A valine, with a greasy side chain and an accessible backbone, stood out on a helix of our target, a glycosyltransferase 2-like domain-containing protein from Alphaproteobacteria. Around it lay small hydrophobic residues, edged by glutamates and arginines.

The target sequence was: MLSVVIEALNVEAALARTLASLVEGAVEGVVREVLVVDGGSSDSTREIAEQAGCTVLSGIGLGEVIAGAKGNWLLFIEPGARLSEDWAAGTDAYIAAQAAMPARFTPLRVGRRPLFTWSFARPRALSQGFLISKKRAAARAKSADSAEALVRGMAAKTLPVGIWPAAS

The starting design, a 65-residue minibinder, was: MSKEKKLYRKVQKELLEFFKFFLSARNIRKSEEEKDSKKKKYDKKKYKKYRQKARRLLLLFERLQ

Folding the sequences together gives this model.
Amino acid sequence: MLSVVIEALNVEAALARTLASLVEGAVEGVVREVLVVDGGSSDSTREIAEQAGCTVLSGIGLGEVIAGAKGNWLLFIEPGARLSEDWAAGTDAYIAAQAAMPARFTPLRVGRRPLFTWSFARPRALSQGFLISKKRAAARAKSADSAEALVRGMAAKTLPVGIWPAAS
Amino acid sequence: MSKEKKLYRKVQKELLEFFKFFLSARNIRKSEEEKDSKKKKYDKKKYKKYRQKARRLLLLFERLQ
């Protein structure tokens, strides 16, 4: 029921970590497919995706990626992020409850706070993942060129399902 | 490379191969429900054995991080 969407550029090690953390979702049958949107990687990013049985896409817009997704729901997740071992059950329950709102996961081991106020970079909107129905994502994608832009400003619930955000 | 890093990479590679297997097993299982298909029969016993192995590897992987 779930299509996982990962935008990737030169992230072979980070992608492998994320994909390894998704295994429980494949075991439980929650993950229908993984779509890796390759931005033109020169490292082993594509090879890692292919080894895991992902569909590697390049040269197409986010709207086309979403339209081609086979799942009724999408999970946008950054390479390097890792889902907790219980993520599949919690995600499947949320989808099965016919939820209307998108959702994010609960961040585990919150990133270090700087001792100074130098942290002017905004947190990435995808740092906690983003779970959204295919229908809503398709409507939003008309004005978004990236998953970050797609999810920015959207209201979402926070699920009691853990995520280790991608390193920054 | 340390023994822990070598084990981590080995476990990670095995988990990616299991991931591919489980994605494929879902598709095969769906096809077997269509009686008109010439597709190979799905081995439920092999699937359950792999599921148990993948869960043990996931536990090991989490400890190595």
């Amino acid at each position: 029921m779930l299509s996982v969407v990962i935008e990737a550029l030169n992230v072979e090690a980070a992608l492998a970590r994320t994909l390894a953390s998704l295994v429980e979702g494949a075991v439980e049958g929650v993950v229908r497919e993984v779509l890796v949107v390759d931005g033109g990687s020169s490292d082993s990013t594509r090879e890692i995706a292919e080894q895991a049985g992902c569909t590697v896409l390049s040269g197409i817009g986010l709207g086309e990626v979403i339209a081609g997704a086979k799942g009724n729901w999408l999970l946008f997740i950054e390479p390097g992020a890792r889902l907790s071992e219980d993520w599949a059950a919690g995600t499947d329950a949320y989808i099965a409850a016919q939820a209307a709102m998108p959702a994010r996961f609960t961040p585990l081991r919150v990133g270090r706070r700087p001792l100074f106020t130098w942290s002017f970079a905004r947190p990435r909107a995808l740092s906690q993942g983003f779970l959204i129905s295919k229908k809503r994502a398709a409507a939003r994608a008309k004005s978004a060129d990236s998953a970050e832009a797609l999810v920015r400003g959207m209201a979402a619930k926070t699920l009691p399902v853990g995520i280790w955000p991608a390193a920054s | 490379m340390s023994k822990e890093k070598k084990l981590y990479r080995k476990v990670q590679k095995e988990l990616l191969e299991f991931f591919k297997f489980f994605l494929s097993a879902r598709n095969i299982r769906k096809s077997e429900e269509e009686k008109d298909s010439k597709k190979k029969k799905y081995d439920k016993k092999k699937y359950k054995k792999y599921r148990q192995k993948a869960r043990r590897l996931l536990l090991l992987f989490e400890r190595l991080q």

Every structure and binding effect here was inferred by computation, and none was observed in an experiment.

That valine was the target's Val27. The binder's first helix laid Leu15, Leu16, Phe19, Phe22 and Leu23 along the target surface from Leu19 to Val34. From its second helix, Tyr47 hydrogen-bonded to the Val27 backbone, while Arg51 and Arg55 paired with the target's Glu28 and Glu24. Each mutant was made from the best design so far, the current lead, and compared with it. All changes were to the binder.

We began with Lys20Thr, which ranked worse. Lys20, on the first helix, had rested against the target's Ala52 and Gly53, and the mutant could not be placed reliably. A short, branched threonine may have lacked the reach, and it is also less comfortable in a helix.

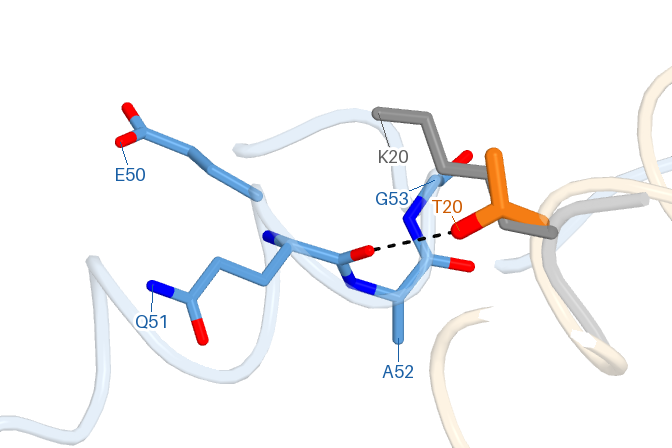
Lys20Thr near target Gln51, Ala52 and Gly53, with the old side chain gray, the new one orange and target residues blue. Only one of the repeated predictions is pictured each time, with dashes for its possible hydrogen bonds; the discussion ignores those that don't recur across predictions.

Glu62Arg, on the second helix, was predicted to bind better. The glutamate had only grazed the target's Arg82, whereas arginine formed salt bridges with the target's Glu24 and Glu85 and lay against the latter. Putting a positive charge between these acids probably explained the gain. This became the current lead.

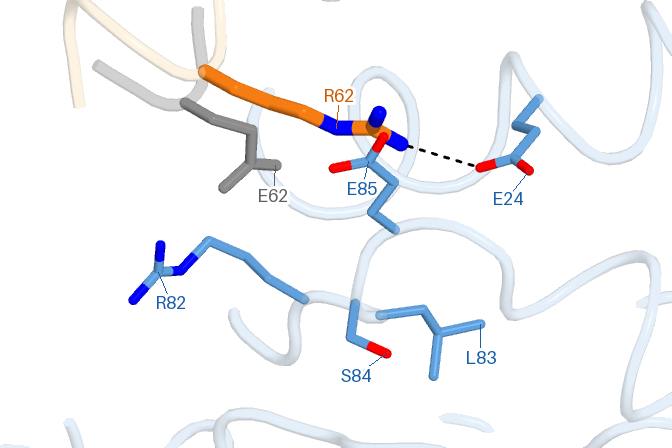
Glu62Arg with target Glu24, Arg82 and Glu85.

Phe19Tyr+Leu23Met+Leu58Phe ranked far worse. Binder Phe19 had sat among the target's Leu19, Leu22, Val23, Ala26 and Val34, with binder Leu23 on Ala26, Val31 and Gly53, and Leu58 on Glu24. No dependable pose emerged. A hydroxyl in that oily patch could have been costly, but the three changes could not be separated.

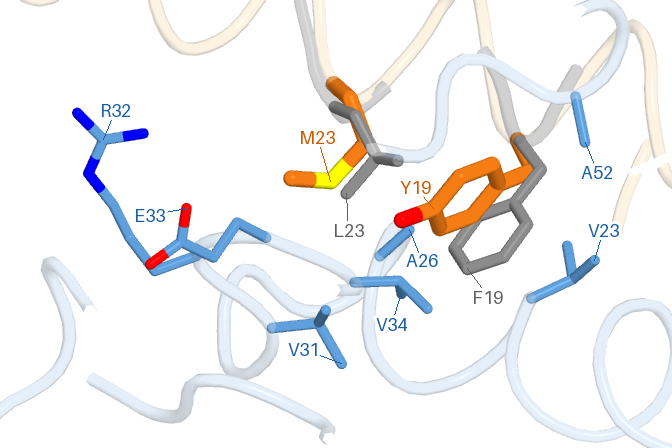
Phe19Tyr and Leu23Met with target Val23, Ala26, Val31 and Val34.

Lys30Glu left the ranking about the same. Neither side chain kept a steady contact with the target, which probably explained why reversing this charge on the first helix mattered so little. The lead kept its lysine.

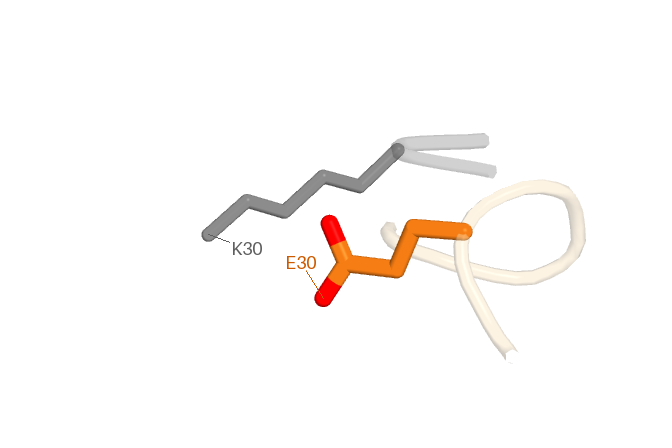
Lys30Glu, with no target residue close enough to be drawn.

For Leu16Phe+Leu23Ser+Arg26Ala, the predicted effect was strongly negative. Binder Leu16 had covered the target's Ala16, Leu19, Ala20 and Ala52, Leu23 had reached Val31, and Arg26 had leaned on the like-charged Arg32. The mutant's position was uncertain. Any relief from charge repulsion may have been outweighed by crowding at 16 or lost packing at 23.

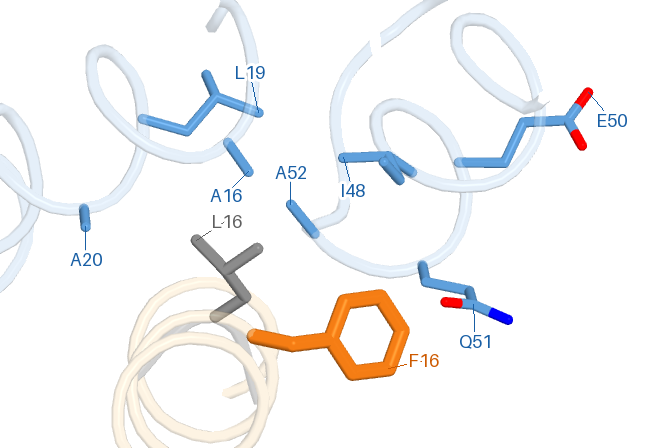
Leu16Phe, laid onto the earlier design's pose, with target Ala16, Leu19, Ala20 and Ala52.

Gln12Tyr+Arg29Tyr+Gln65Asp was expected to hurt. Tyr12 kept the glutamine's contact with target Ala16, hydrogen-bonded to its backbone and reached Ala20, while Asp65, at the binder's tip, made a salt bridge with target Arg82. However, Tyr29 gave up the arginine's contact with target Gly29, binder Leu16 slipped off Leu19 and Ala20, and Arg51 replaced Tyr47 at the Val27 backbone. The new bonds may have come at the expense of existing packing.

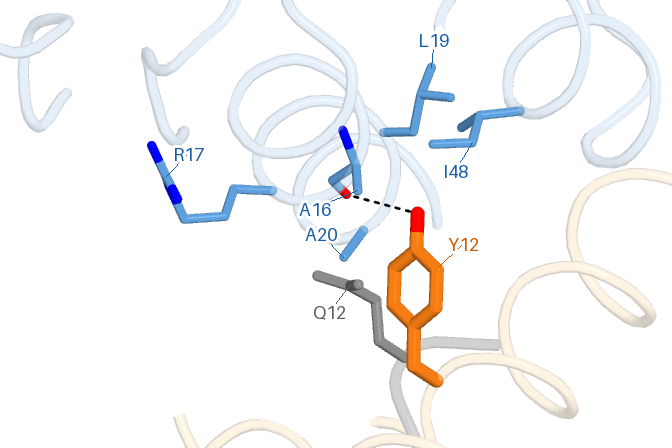
Gln12Tyr with target Ala16, Arg17 and Ala20.

With Leu15Tyr+Tyr47Phe+Leu58Glu, the modelled interaction got much weaker. Leu15 had touched the target's Val23, Tyr47 had bonded to the Val27 backbone, and Leu58 had lain on Glu24. No convincing complex was found. Each change offered a plausible cause: a bulkier ring, a missing hydroxyl, and an acid beside an acid.

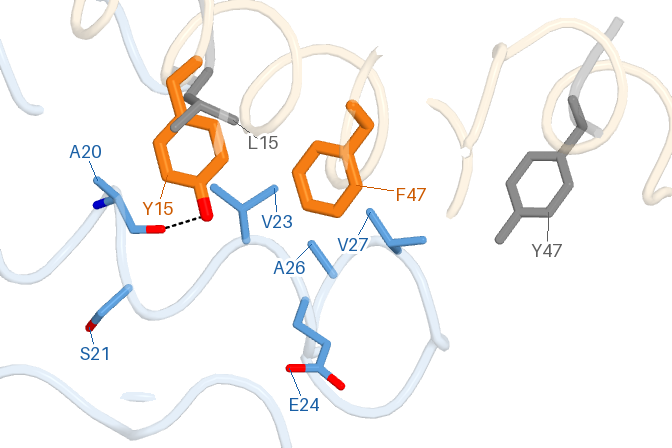
Leu15Tyr and Tyr47Phe with target Val23, Glu24 and Val27.

Arg29Val made no appreciable difference to the ranking and was not kept. Binder Arg29 had touched the target's Gly29, in a loop, and valine found no steady partner. That peripheral contact apparently counted for little.

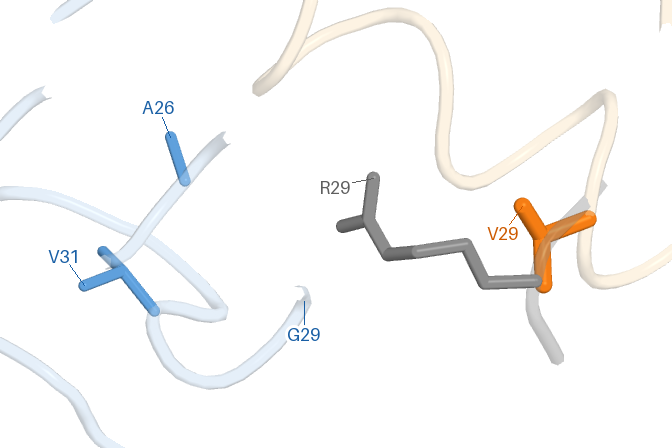
Arg29Val near target Ala26, Gly29 and Val31.

Phe22Trp was predicted to bind far worse. The phenyl ring had fitted against the target's Ala26 and Val27, and with tryptophan the binder no longer had a well-defined placement. Since this change came alone, it suggested a spot sensitive to ring size and shape.

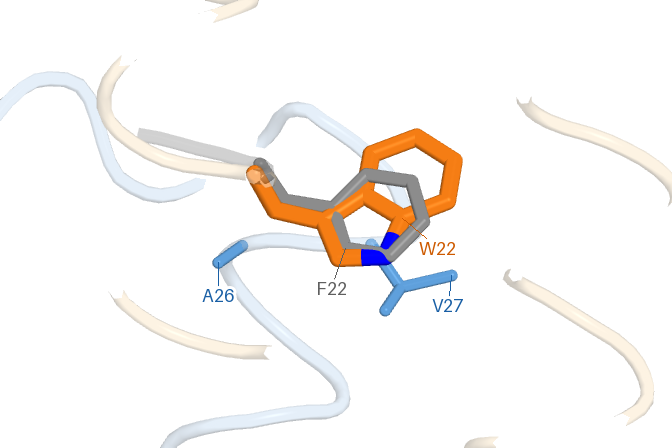
Phe22Trp with target Ala26 and Val27.

The predicted effect of Leu16Met was negative. Methionine retained the target's Leu19 and Ala20 but let go of Ala16 and Ala52. A new hydrogen bond from binder Asn27 to target Arg32 did not make up the difference. An unbranched chain seemed to cover this patch less well than leucine.

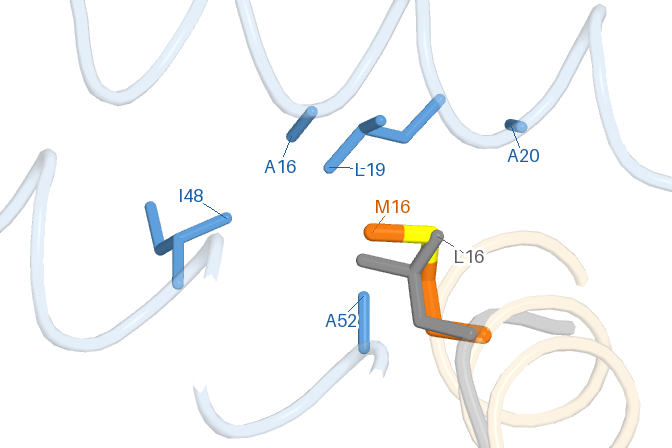
Leu16Met with target Ala16, Leu19, Ala20 and Ala52.

Leu16Val ranked worse. Valine held the target's Ala16, Ala20 and Ala52 but lost Leu19. Taken with the methionine result, this suggested that the position needed both leucine's length and its forked end.

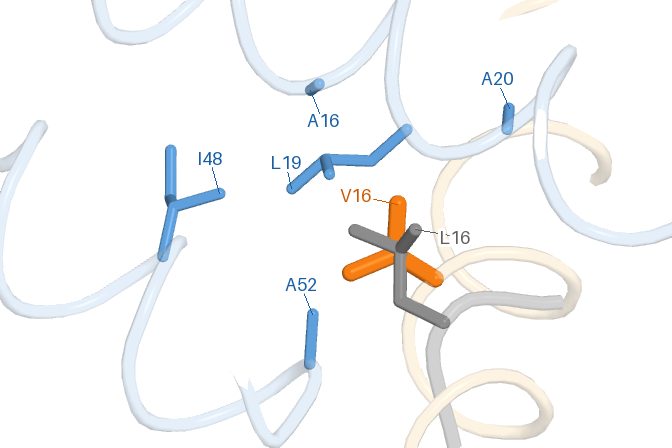
Leu16Val with target Ala16, Leu19, Ala20 and Ala52.

Phe22Lys+Phe61Tyr+Arg62Leu was expected to hurt badly. Phe22 had covered the target's Ala26 and Val27, Phe61 had touched Ala20, and Arg62 had bridged Glu24 and Glu85. The mutant's pose was unreliable. It put a charge on a hydrophobic spot and removed one from an acidic spot, so it said little about Tyr61 itself.

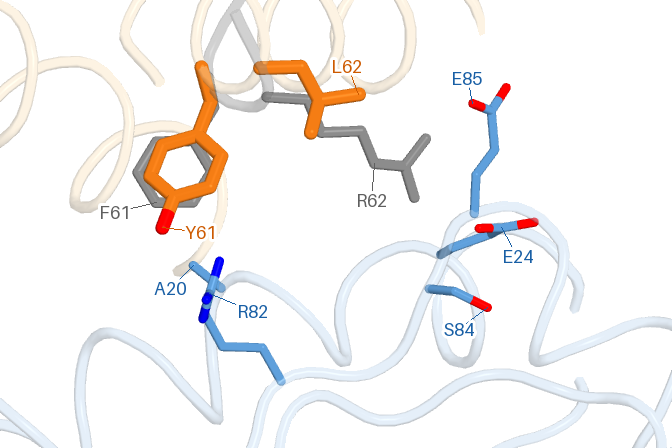
Arg62Leu and Phe61Tyr, laid onto the earlier design's pose, with target Ala20, Glu24 and Glu85.

Gln12His made the modelled interaction much weaker. Glutamine had simply rested on the target's Ala16, yet the histidine mutant could not be positioned with confidence. Rings may have been awkward here, as the Tyr12 mutant had hinted, but the contacts did not explain so large a drop.

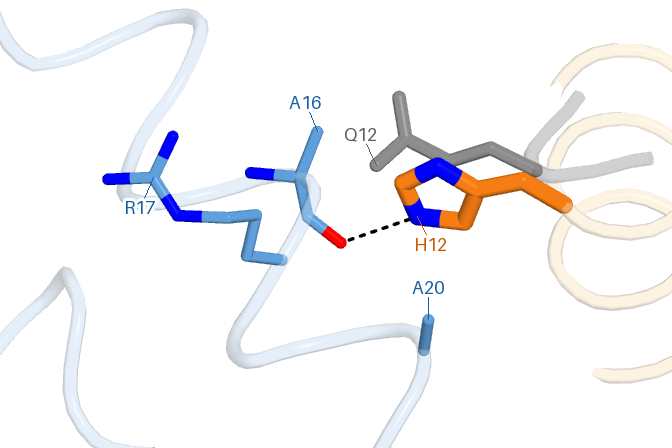
Gln12His with target Ala16, Arg17 and Ala20.

Phe61Trp was predicted to bind far better. Phenylalanine had touched only the target's Ala20, while tryptophan spread across Arg17, Ala20, Ser21 and Arg82. Its broad face probably suited the small residues and long arginine side chains there. Binder Arg62 shifted, trading its Glu24 salt bridge for a hydrogen bond to the target's Leu83 backbone and contact with Ser84. This mutant, carrying Trp61 and Arg62, became the current lead.

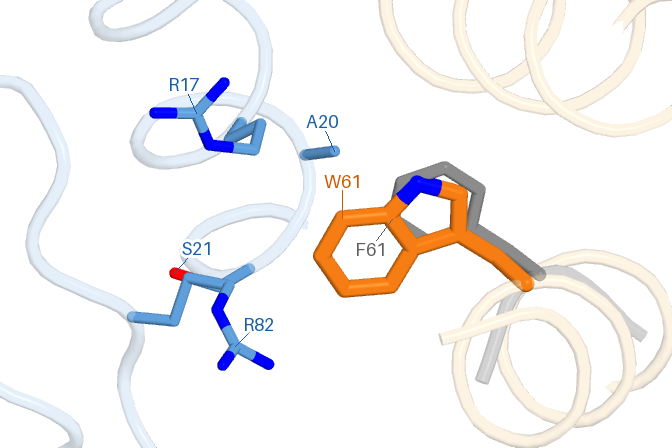
Phe61Trp with target Arg17, Ala20, Ser21 and Arg82.

Phe19Tyr+Phe22Leu+Arg51Glu ranked far worse. The two phenylalanines had covered the target's hydrophobic middle, and Arg51 had lain on Val27 while pairing with Glu28. No trustworthy arrangement remained. Glu51 would have faced a like charge, and Tyr19 had again appeared in a sharp decline, though never on its own.

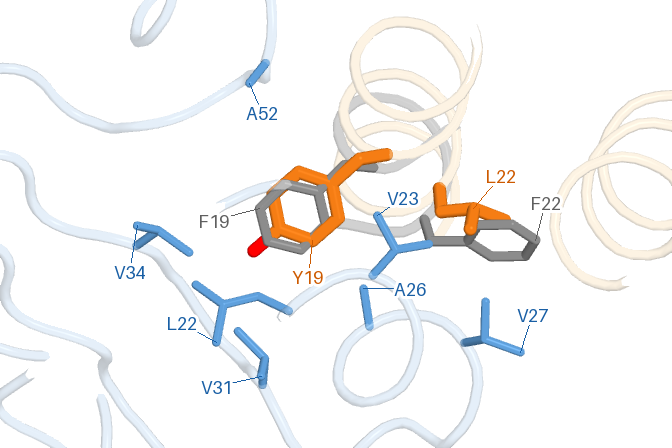
Phe19Tyr and Phe22Leu with target Leu22, Val23, Ala26, Val27 and Val34.

Leu23Phe was predicted to bind worse. In this lead the leucine touched the target's Gly53, whereas the ring lay along Val31, Arg32, Glu33 and Val34. Elsewhere, Tyr47 lost its bond to the Val27 backbone, Arg51 picked one up, and Trp61 left target Arg17. The ring may have nudged the binder out of a better fit, despite touching more of the target itself.

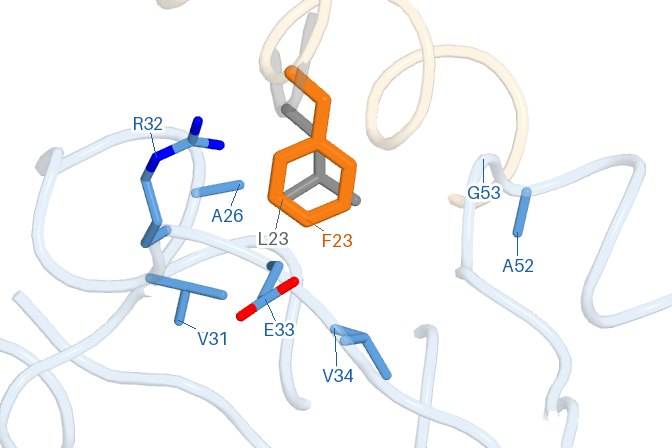
Leu23Phe with target Val31, Arg32, Glu33, Val34 and Gly53.

For Phe19Leu+Arg26Met+Arg55Tyr, the predicted effect was positive. Binder Leu19 covered less than the ring had, touching the target's Leu19 and Val23, while binder Leu23 now reached Val34. Met26 gave up the arginine's backbone hydrogen bond to target Gly29 but packed on Met1, Gly29 and Arg32 without bringing a like charge. Tyr55 replaced a salt bridge to target Glu28 with a hydrogen bond and lay across Glu24, Val27 and Glu28. Arg62 also regained its Glu24 salt bridge. No single change could be credited, and all three were carried forward.

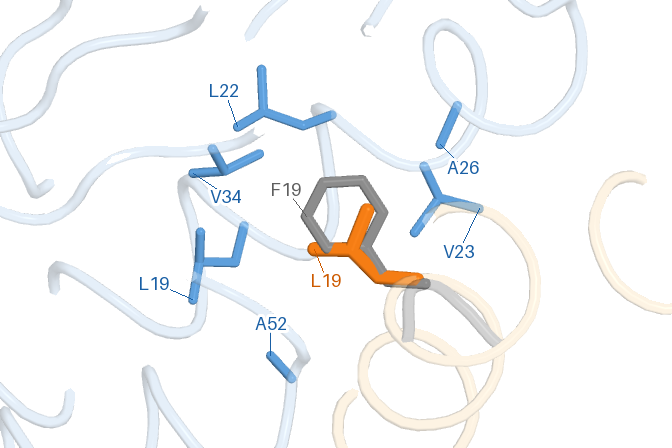
Phe19Leu with target Leu19, Leu22, Val23, Ala26 and Val34.

That mutant was the best overall. Carrying Phe19Leu+Arg26Met+Arg55Tyr+Phe61Trp+Glu62Arg, it ranked far better than the start, and its interface was predicted with confidence.

Its sequence was: MSKEKKLYRKVQKELLEFLKFFLSAMNIRKSEEEKDSKKKKYDKKKYKKYRQKAYRLLLLWRRLQ

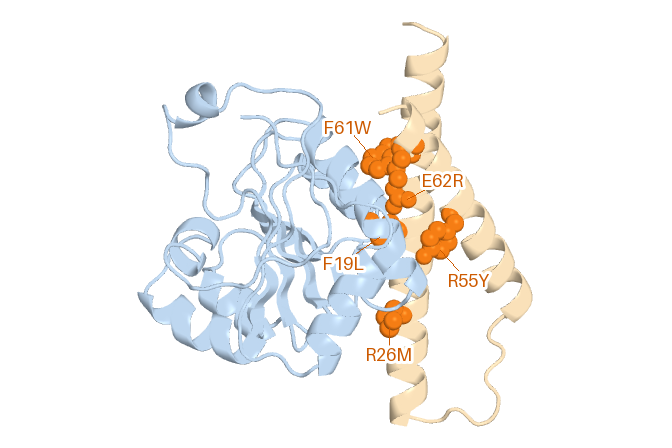
The whole final complex, with the target pale blue, the binder pale orange and the side chains that differ from the start as orange spheres.

So what did this target want? Along the binder's first helix, the predictions favored closely fitted hydrophobic side chains: leucine at 16 over the target's Ala16, Leu19 and Ala20, phenylalanine at 22 on Ala26 and Val27, and leucine at 23 near Val34 and Gly53. Leucines at 15 and 19 covered target Val23, though neither was tested alone. Gln12 and Lys20 were best left in place, while the single changes tried at 29 and 30 made little difference.

On the second helix, the clearest preferences were for tryptophan at 61, spanning the target's Arg17, Ala20, Ser21 and Arg82, and a positive charge at 62, between Glu24 and Glu85. The best design also surrounded target Val27 and Glu28 with Tyr47, Arg51 and Tyr55, and set a neutral Met26 beside target Arg32, although those positions were only varied in combinations.

The predictions argued against larger rings at 22 and 23, histidine at 12, threonine at 20, and methionine or valine at 16. More tentatively, they disfavored polar groups in the hydrophobic middle and acids facing the target's Glu24 or Glu28. Above all, they favored added contact that left the central packing and the hold on Val27 intact.